Student: The target is a type II toxin-antitoxin system mRNA interferase toxin of the RelE/StbE family: MMPFKLEFLDLAFDEWCKLDSAVATRLRKKLDRRLEQPRIESQRLHGTLADCFKIRDDKSGSRVVYVIEDDEHVVLVVSVGKRADGAAYRIAEARRD

The starting antibody Fv, its heavy (HC) and light (LC) chains each numbered sequentially, is: VH: EVQLVESGGSVVQPGRALRLSCAASGITLKDRGMYWVRQAPGKGLEWLGYIGRKRTHRYYADSVKGRFTISRDNSKNTLYLQMNSLRIEDTAVYYCAKLDSSKSFFFYGMGVWGQGTTVTVSS VL: QSVLTQPRSVSGSPGQSVTISCTGTSSKRFQNMPYSWYQQHPGKAPKFMIYDDSKRPSGVPDRFSGSKSGNTASLIISGLQAEDEADYYCSSNITYYHQVFGGGTQLTVL

The two are predicted to dock like this:
């Protein structure tokens, strides 16, 4: 099974760069594993973010929020941090392409 | 064997335009991230821009934004760099390079490079 | 004026080890980003030597190794050989799509 490719929105990438290095290291390991099977229903978000899934760092509470673009075989990271403020807006903008 | 071959480099006058090609073999460019990089004589490597997979997002260095355009023709398995309003400082060897994306994690650089094509801009 | 700083030159004798450093100007941005290294002989295209800070592509000898501490990456070349004389460039990311190169380091084998 071919793993999904990882992409970031620019704003999410900026948020990733601001993580403490220990948090980034732990989340990276979880991301690498998640790309094998990114559709984990227990990690799906709710409401306006129902298309999204999360990976959480238990120690810091920081998380990666992503959508799955099945046609492109891509996991697109839309938010990184302790809050997902504006993630729905970011997704809407990305989908206008 | 994966190969990238640039062509189209020549000697041109300032203000003129030139289109470079990057033909790929042994790999399909469709759904691949691709880069253009240049190197002026005796200088270091300079990232020029990137063309993404499906979104056709194109990103450029400030030094060439507005003058250069990256495009791709998937039916010809070829990447292009359209260079307009050429300046003397655009004199360089131009390389195309493929993002190494065989793994499921972060960026890990430009795994395959062409041999380059030389552009000389002089009066 | 690169945001990645490399020494202009380093030298070593055959059989010795050398280290080439690459330091990002913004510690937060680059400490979480992977670094890559490229070797370039005169008149040749760059060759991909190290990715993801420390991993070697297929065909790169294990005497080339990489490491990273904070926002500083290092390329270590052990058992130095004459053919290692070349320019070496580090690279990392400013944004997801925008990579930058260090200014390059000229390695001389004496």
């Amino acid at each position: 099974m071919m793993p999904f490719k990882l992409e970031f929105l620019d704003l999410a990438f900026d948020e990733w760069c601001k993580l403490d290095s220990a948090v980034a290291t732990r989340l990276r390991k979880k991301l690498d594993r998640r790309l094998e099977q990114p559709r984990i229903e227990s990690q799906r978000l709710h409401g306006t973010l129902a298309d999204c899934f999360k990976i959480r760092d238990d120690k810091s509470g920081s998380r990666v929020v992503y959508v799955i673009e099945d046609d492109e075989h891509v996991v697109l990271v839309v938010s990184v941090g302790k809050r997902a403020d504006g993630a729905a807006y970011r997704i809407a903008e990305a989908r206008r392409d | 064997e994966v190969q990238l071959v640039e062509s189209g480099g020549s000697v041109v006058q300032p203000g003129r335009a030139l289109r470079l090609s990057c033909a790929a073999s042994g790999i399909t460019l469709k759904d691949r991230g691709m880069y253009w990089v240049r190197q002026a004589p005796g200088k270091g490597l300079e990232w020029l821009g990137y063309i993404g997979r499906k979104r056709t997002h194109r990103y450029y260095a400030d030094s060439v934004k507005g003058r250069f355009t990256i495009s791709r023709d998937n039916s010809k398995n070829t990447l292009y760099l359209q260079m307009n309003s050429l300046r003397i400082e655009d004199t360089a060897v131009y390389y195309c390079a493929k993002l190494d994306s065989s793994k499921s994690f972060f960026f890990y650089g430009m795994g395959v490079w062409g041999q380059g094509t030389t552009v000389t801009v002089s009066s | 004026q690169s945001v990645l700083t490399q020494p202009r030159s380093v030298s070593g004798s055959p059989g010795q080890s050398v280290t080439i450093s690459c330091t990002g100007t913004s510690s937060k941005r680059f400490q979480n980003m992977p670094y890559s290294w490229y070797q370039q002989h005169p008149g040749k295209a760059p060759k991909f030597m190290i990715y993801d800070d420390s991993k070697r592509p297929s065909g790169v000898p294990d005497r080339f190794s990489g490491s990273k501490s904070g926002n500083t990456a290092s390329l270590i070349i052990s058992g130095l050989q004459a053919e290692d004389e070349a320019d070496y460039y580090c690279s990392s990311n400013i944004t997801y799509y925008h990579q930058v190169f260090g200014g390059g380091t000229q390695l001389t084998v004496l």

Tutor: All structures and binding changes here come from computer predictions, not measurements.

Student: LC Ile94 only grazes target Phe13. What does LC Ile94→Leu do?

Tutor: Predicted affinity is about the same. Leucine grazes that ring too, so the side chain's branching probably matters little. The starting design remains the running best.

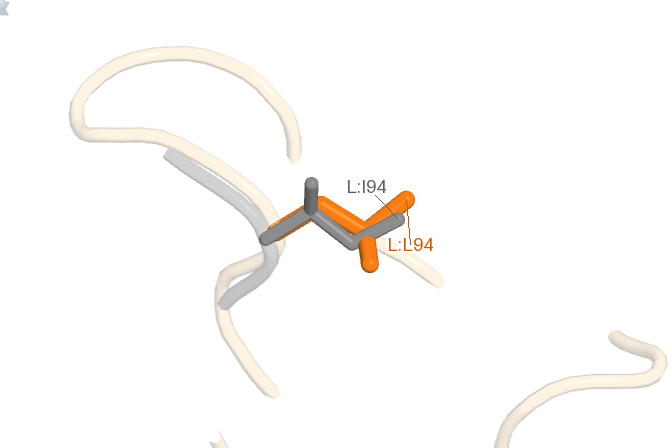
LC Ile94→Leu, old side chain gray and new orange, with no target residue (blue in other close-ups) near enough to draw. Dashes in these pictures mark polar contacts in a single prediction; only those that persist from model to model count as bonds in the text.

Student: And HC Ser101→Glu, where serine just brushes target Lys5?

Tutor: No real change in affinity is predicted. Despite their opposite charges, glutamate and that lysine hardly meet and form no salt bridge.

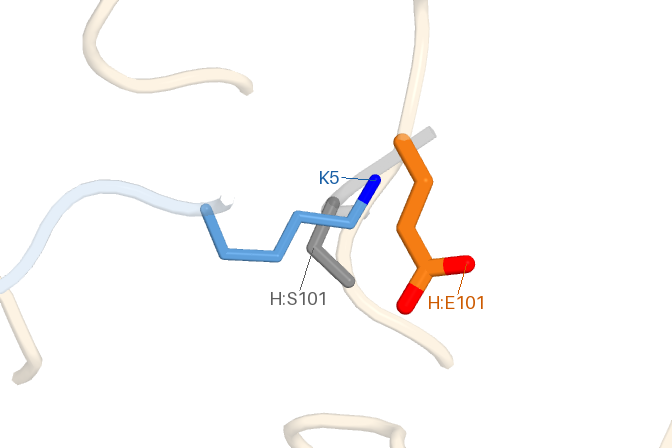
HC Ser101→Glu with target Lys5.

Student: One design pairs HC Arg55→Lys with LC Thr95→Gly. The arginine forms a salt bridge with target Glu7, and the threonine skims target Phe13.

Tutor: It is expected to be a stronger binder and becomes the running best. Lysine has no lasting target contact, glycine still skims the ring, and HC Arg53 gains packing against target Glu72. The loops may settle better, but neither mutation can be credited alone.

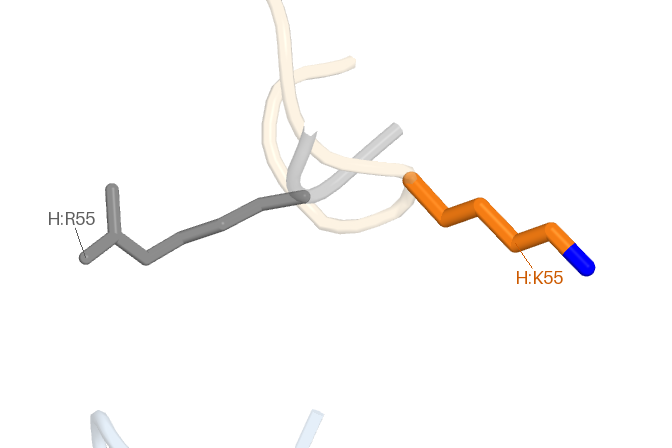
HC Arg55→Lys, with the old binder laid onto the new pose.

Student: LC Gln31 rests against target Ser21. What about LC Gln31→Ile?

Tutor: Predicted affinity holds level. Isoleucine scarcely reaches the serine, while HC Phe106 gains contact with target Arg28, perhaps compensating.

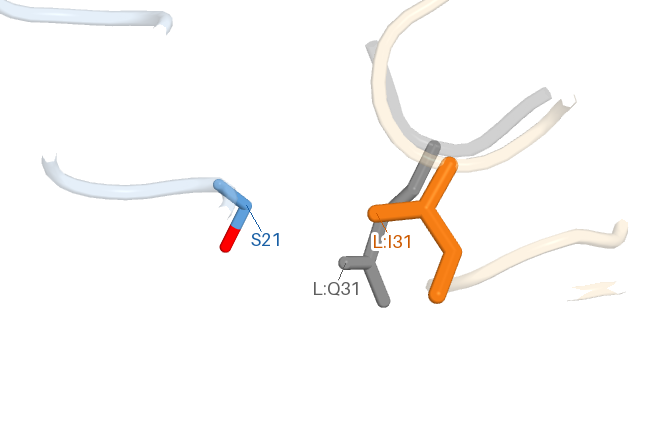
LC Gln31→Ile with target Ser21.

Student: How does LC Tyr97→Leu fare? The tyrosine hydrogen-bonds to target Glu7.

Tutor: It is expected to bind about equally well. Leucine makes no steady contact, and LC Tyr96 loses its bond to the target backbone. New hydrogen bonds from HC Lys54, His57 and Tyr59 may offset those losses.

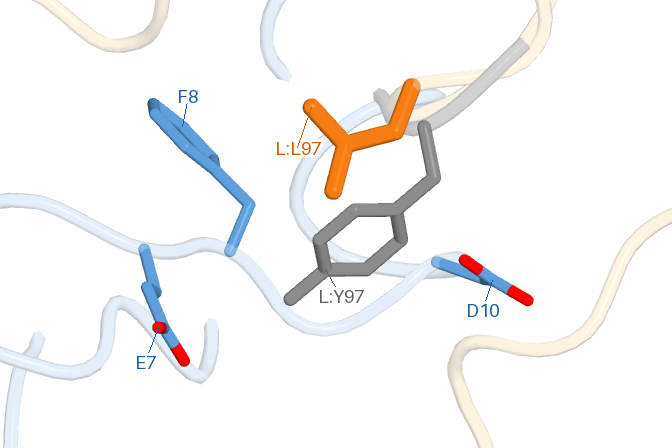
LC Tyr97→Leu with target Glu7, Phe8 and Asp10.

Student: HC Gly52 has no consistent target contact. What follows from HC Gly52→Ser?

Tutor: Predicted affinity is lower. Serine finds no partner either, and packing shifts elsewhere, with HC Arg53 no longer lying against target Glu72. This loop may need glycine's small size or flexibility.

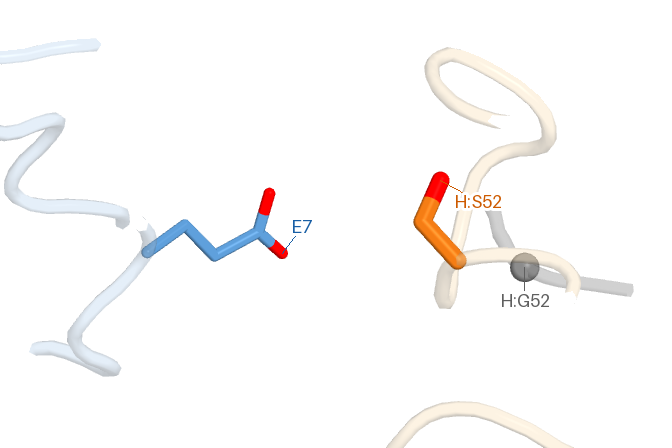
HC Gly52→Ser with target Glu7.

Student: And LC Arg29→Phe? The arginine lightly touches target Asp14 and Cys17.

Tutor: Expected binding is much the same. The ring settles against target Cys17, but LC Asn32 loses contact with target Ala24, possibly an even trade.

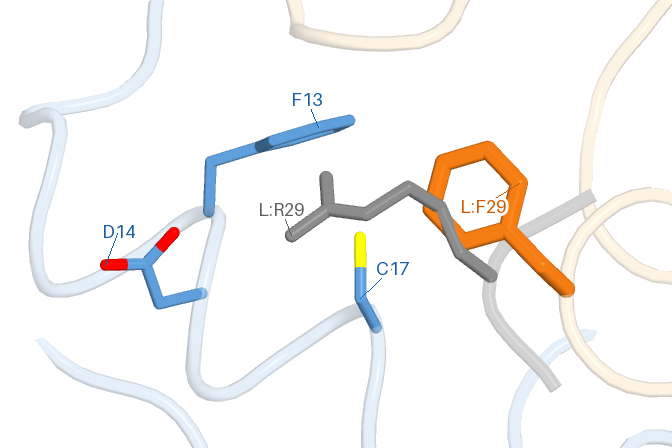
LC Arg29→Phe with target Phe13, Asp14 and Cys17.

Student: HC Thr56 just reaches target Asp97. What happens with HC Thr56→Ser?

Tutor: Predicted affinity is higher, so the mutation joins the running best. Serine hydrogen-bonds to that aspartate through both backbone and side chain. HC Lys54 and LC Lys28 also gain bonds to the backbone of target Ala94 and Lys18, respectively. Dropping threonine's methyl group probably lets the loop approach more closely.

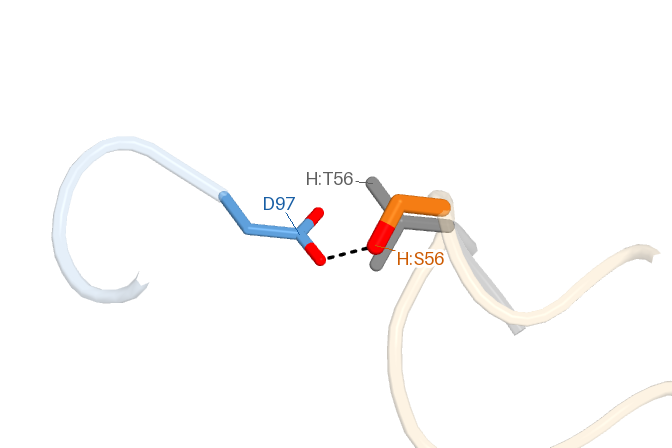
HC Thr56→Ser with target Asp97.

Student: What of HC Lys30→Ile, where lysine has no steady partner on the target?

Tutor: A weaker binder is expected. Isoleucine has none either, but HC Lys54, HC Ser56 and LC Asn32 lose hydrogen bonding. Direct contacts do not explain this; the loops may shift.

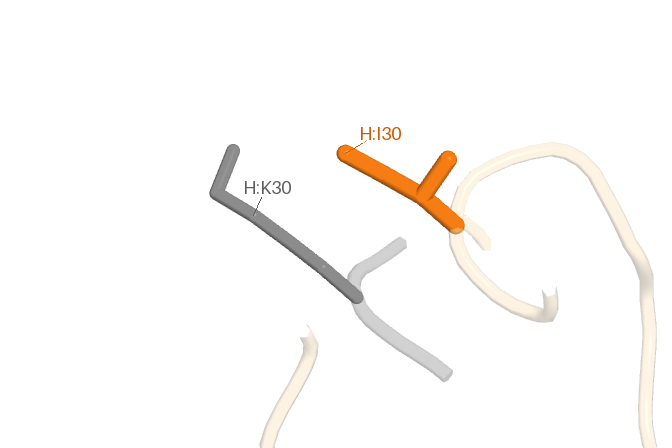
HC Lys30→Ile, with no target residue near enough to draw.

Student: HC Arg53 lies against target Glu7 and Val74 and forms salt bridges with target Glu7, Glu69 and Glu72. What does HC Arg53→Lys do?

Tutor: Predicted affinity is far lower. Lysine engages only target Glu72, and HC Ser56 and LC Lys28 lose hydrogen bonding. Charge alone seems insufficient: arginine's broad guanidinium group can span clustered carboxylates in a way lysine's amine cannot.

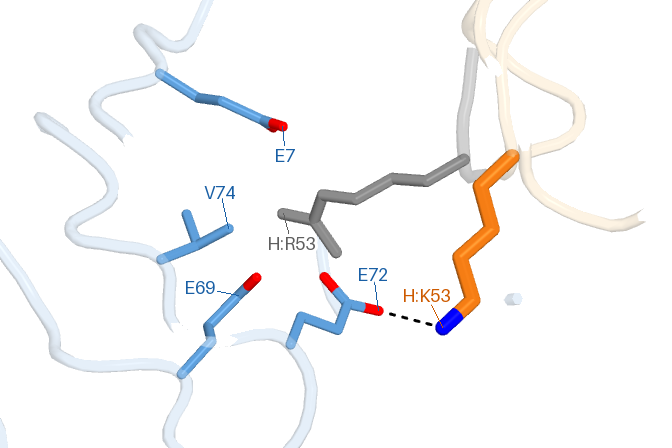
HC Arg53→Lys with target Glu7, Glu69, Glu72 and Val74.

Student: Another design combines HC Tyr59→Gly and LC Arg29→Gly. The tyrosine brushes target Asp10, while the arginine now forms a salt bridge with target Asp14 and leans on target Cys17.

Tutor: That is expected to be a weaker binder. HC Gly59 has no steady contact, LC Gly29 only grazes the cysteine, and hydrogen bonds vanish elsewhere. Lost contacts and floppier loops could both contribute, and the mutations' effects cannot be separated.

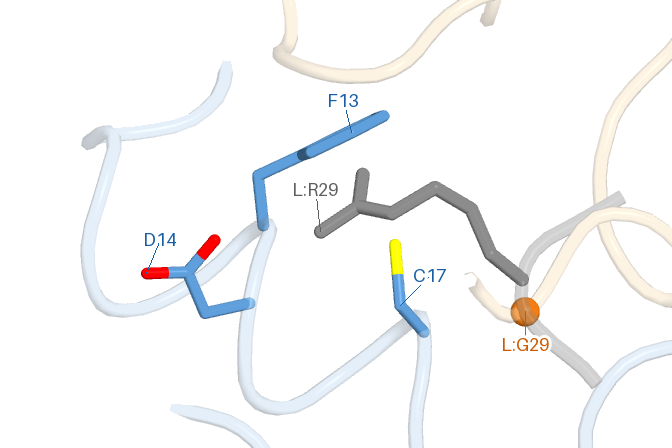
LC Arg29→Gly with target Phe13, Asp14 and Cys17.

Student: And HC Lys54→Pro? On the target, the lysine pairs with Glu69, bonds to the Ala94 backbone and rests against Asp97.

Tutor: This design has lower predicted affinity. Proline merely skims target Glu72, and HC Ser56 trades target Asp97 for Glu7. A new salt bridge from HC Lys55 to target Asp71 apparently cannot make up for removing a charge and constraining the backbone.

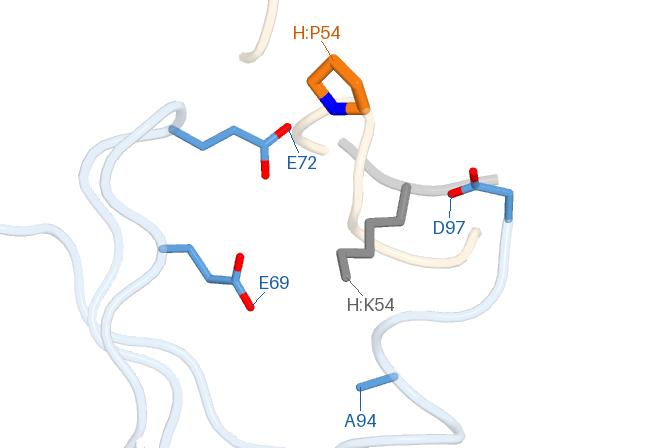
HC Lys54→Pro with target Glu69, Glu72, Ala94 and Asp97.

Student: LC Asn32 hydrogen-bonds to the backbone of target Trp16, Cys17 and Leu19, and contacts target Ala24. How about LC Asn32→Leu?

Tutor: Weaker binding is expected. Leucine sits against target Cys17 and Ser21, but its side chain cannot hydrogen-bond. This exposed stretch of backbone probably suits an amide better than a hydrocarbon of similar size.

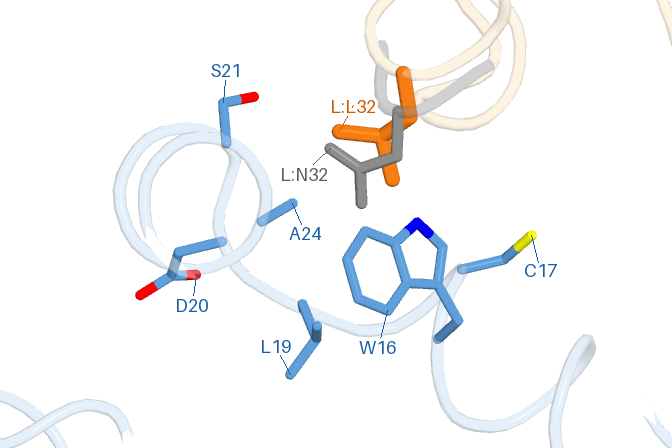
LC Asn32→Leu with target Trp16, Cys17, Leu19, Ser21 and Ala24.

Student: LC Tyr96 bonds to the backbone of target Leu6 and presses against target Glu7, Phe8 and Phe13. What comes of LC Tyr96→Ala?

Tutor: Predicted affinity is higher, making this the running best. Alanine gives up the hydrogen bond but still meets both phenylalanines. LC Asn93 gains packing against target Phe13, and the LC Asn32 backbone bonds to target Trp16. Less bulk may let the light chain sit more snugly.

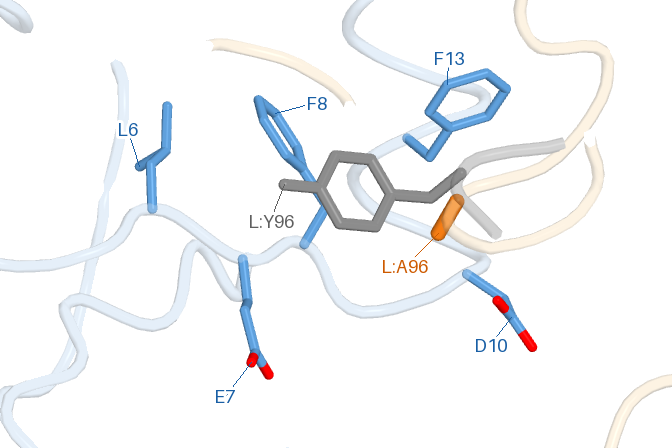
LC Tyr96→Ala with target Leu6, Glu7, Phe8 and Phe13.

Student: What about LC Tyr97→Asp, with the tyrosine still bonded to target Glu7?

Tutor: It is expected to be a weaker binder. Aspartate finds no steady partner, and HC Arg53 loses packing and its salt bridge to target Glu69. Since leucine is tolerated here in an earlier design, repulsion from target Glu7 and Asp10 is a likelier cause than the missing ring.

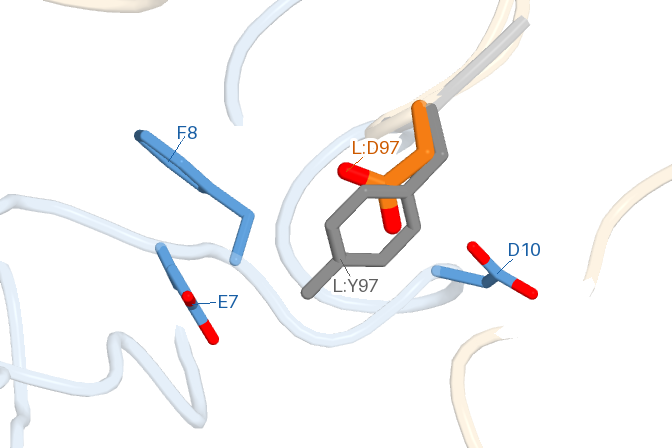
LC Tyr97→Asp with target Glu7, Phe8 and Asp10.

Student: HC Phe105 makes glancing contact with target Leu6. And HC Phe105→Ser?

Tutor: Predicted affinity is essentially unchanged, so the running best stands. Serine hydrogen-bonds to target Asp32, while LC Met33 loses contact with target Cys17. The ring seems to contribute little.

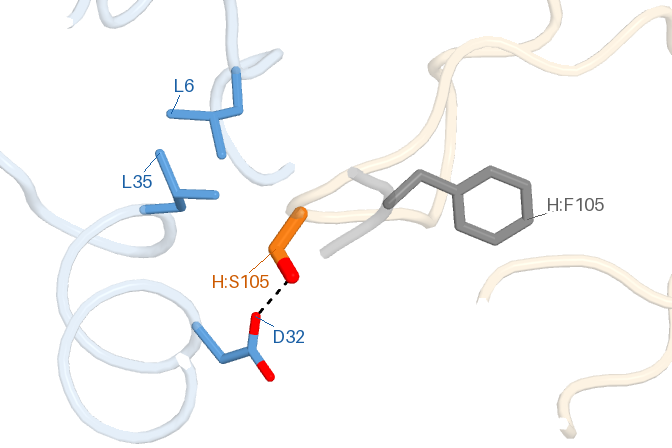
HC Phe105→Ser with target Leu6, Asp32 and Leu35.

Student: Which design is best overall?

Tutor: The one carrying HC Arg55→Lys, HC Thr56→Ser, LC Thr95→Gly and LC Tyr96→Ala. Its predicted affinity is far higher than the starting design's, and its interface is modelled with confidence.

Its sequence is: VH: EVQLVESGGSVVQPGRALRLSCAASGITLKDRGMYWVRQAPGKGLEWLGYIGRKKSHRYYADSVKGRFTISRDNSKNTLYLQMNSLRIEDTAVYYCAKLDSSKSFFFYGMGVWGQGTTVTVSS VL: QSVLTQPRSVSGSPGQSVTISCTGTSSKRFQNMPYSWYQQHPGKAPKFMIYDDSKRPSGVPDRFSGSKSGNTASLIISGLQAEDEADYYCSSNIGAYHQVFGGGTQLTVL

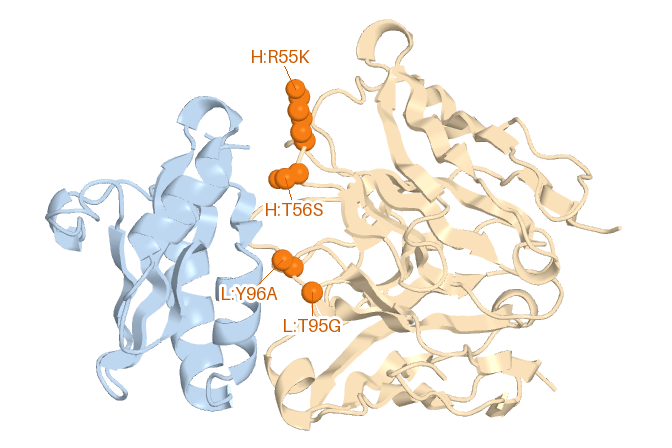
The whole final complex, target pale blue and binder pale orange, with side chains that differ from the start as orange spheres.

Student: So what does this target want from a binder?

Tutor: The predictions favor positive charge facing target Glu7, Glu69 and Glu72, specifically arginine at HC 53, supported by HC Lys54. Nearby, they prefer glycine at HC 52 and serine over threonine at HC 56.

They also favor hydrophobic cover for target Leu6, Phe8, Phe13 and Trp16. That comes from HC Phe106, HC Phe107 and LC Met33, judging by contacts alone, and from a small side chain at LC 96. The target backbone from Trp16 to Leu19 suits the amide of LC Asn32, and target Arg28 pairs with LC Asp52.

They disfavor lysine at HC 53 most strongly, along with proline at HC 54, isoleucine at HC 30, leucine at LC 32, negative charge at LC 97, and glycines at HC 59 and LC 29 together.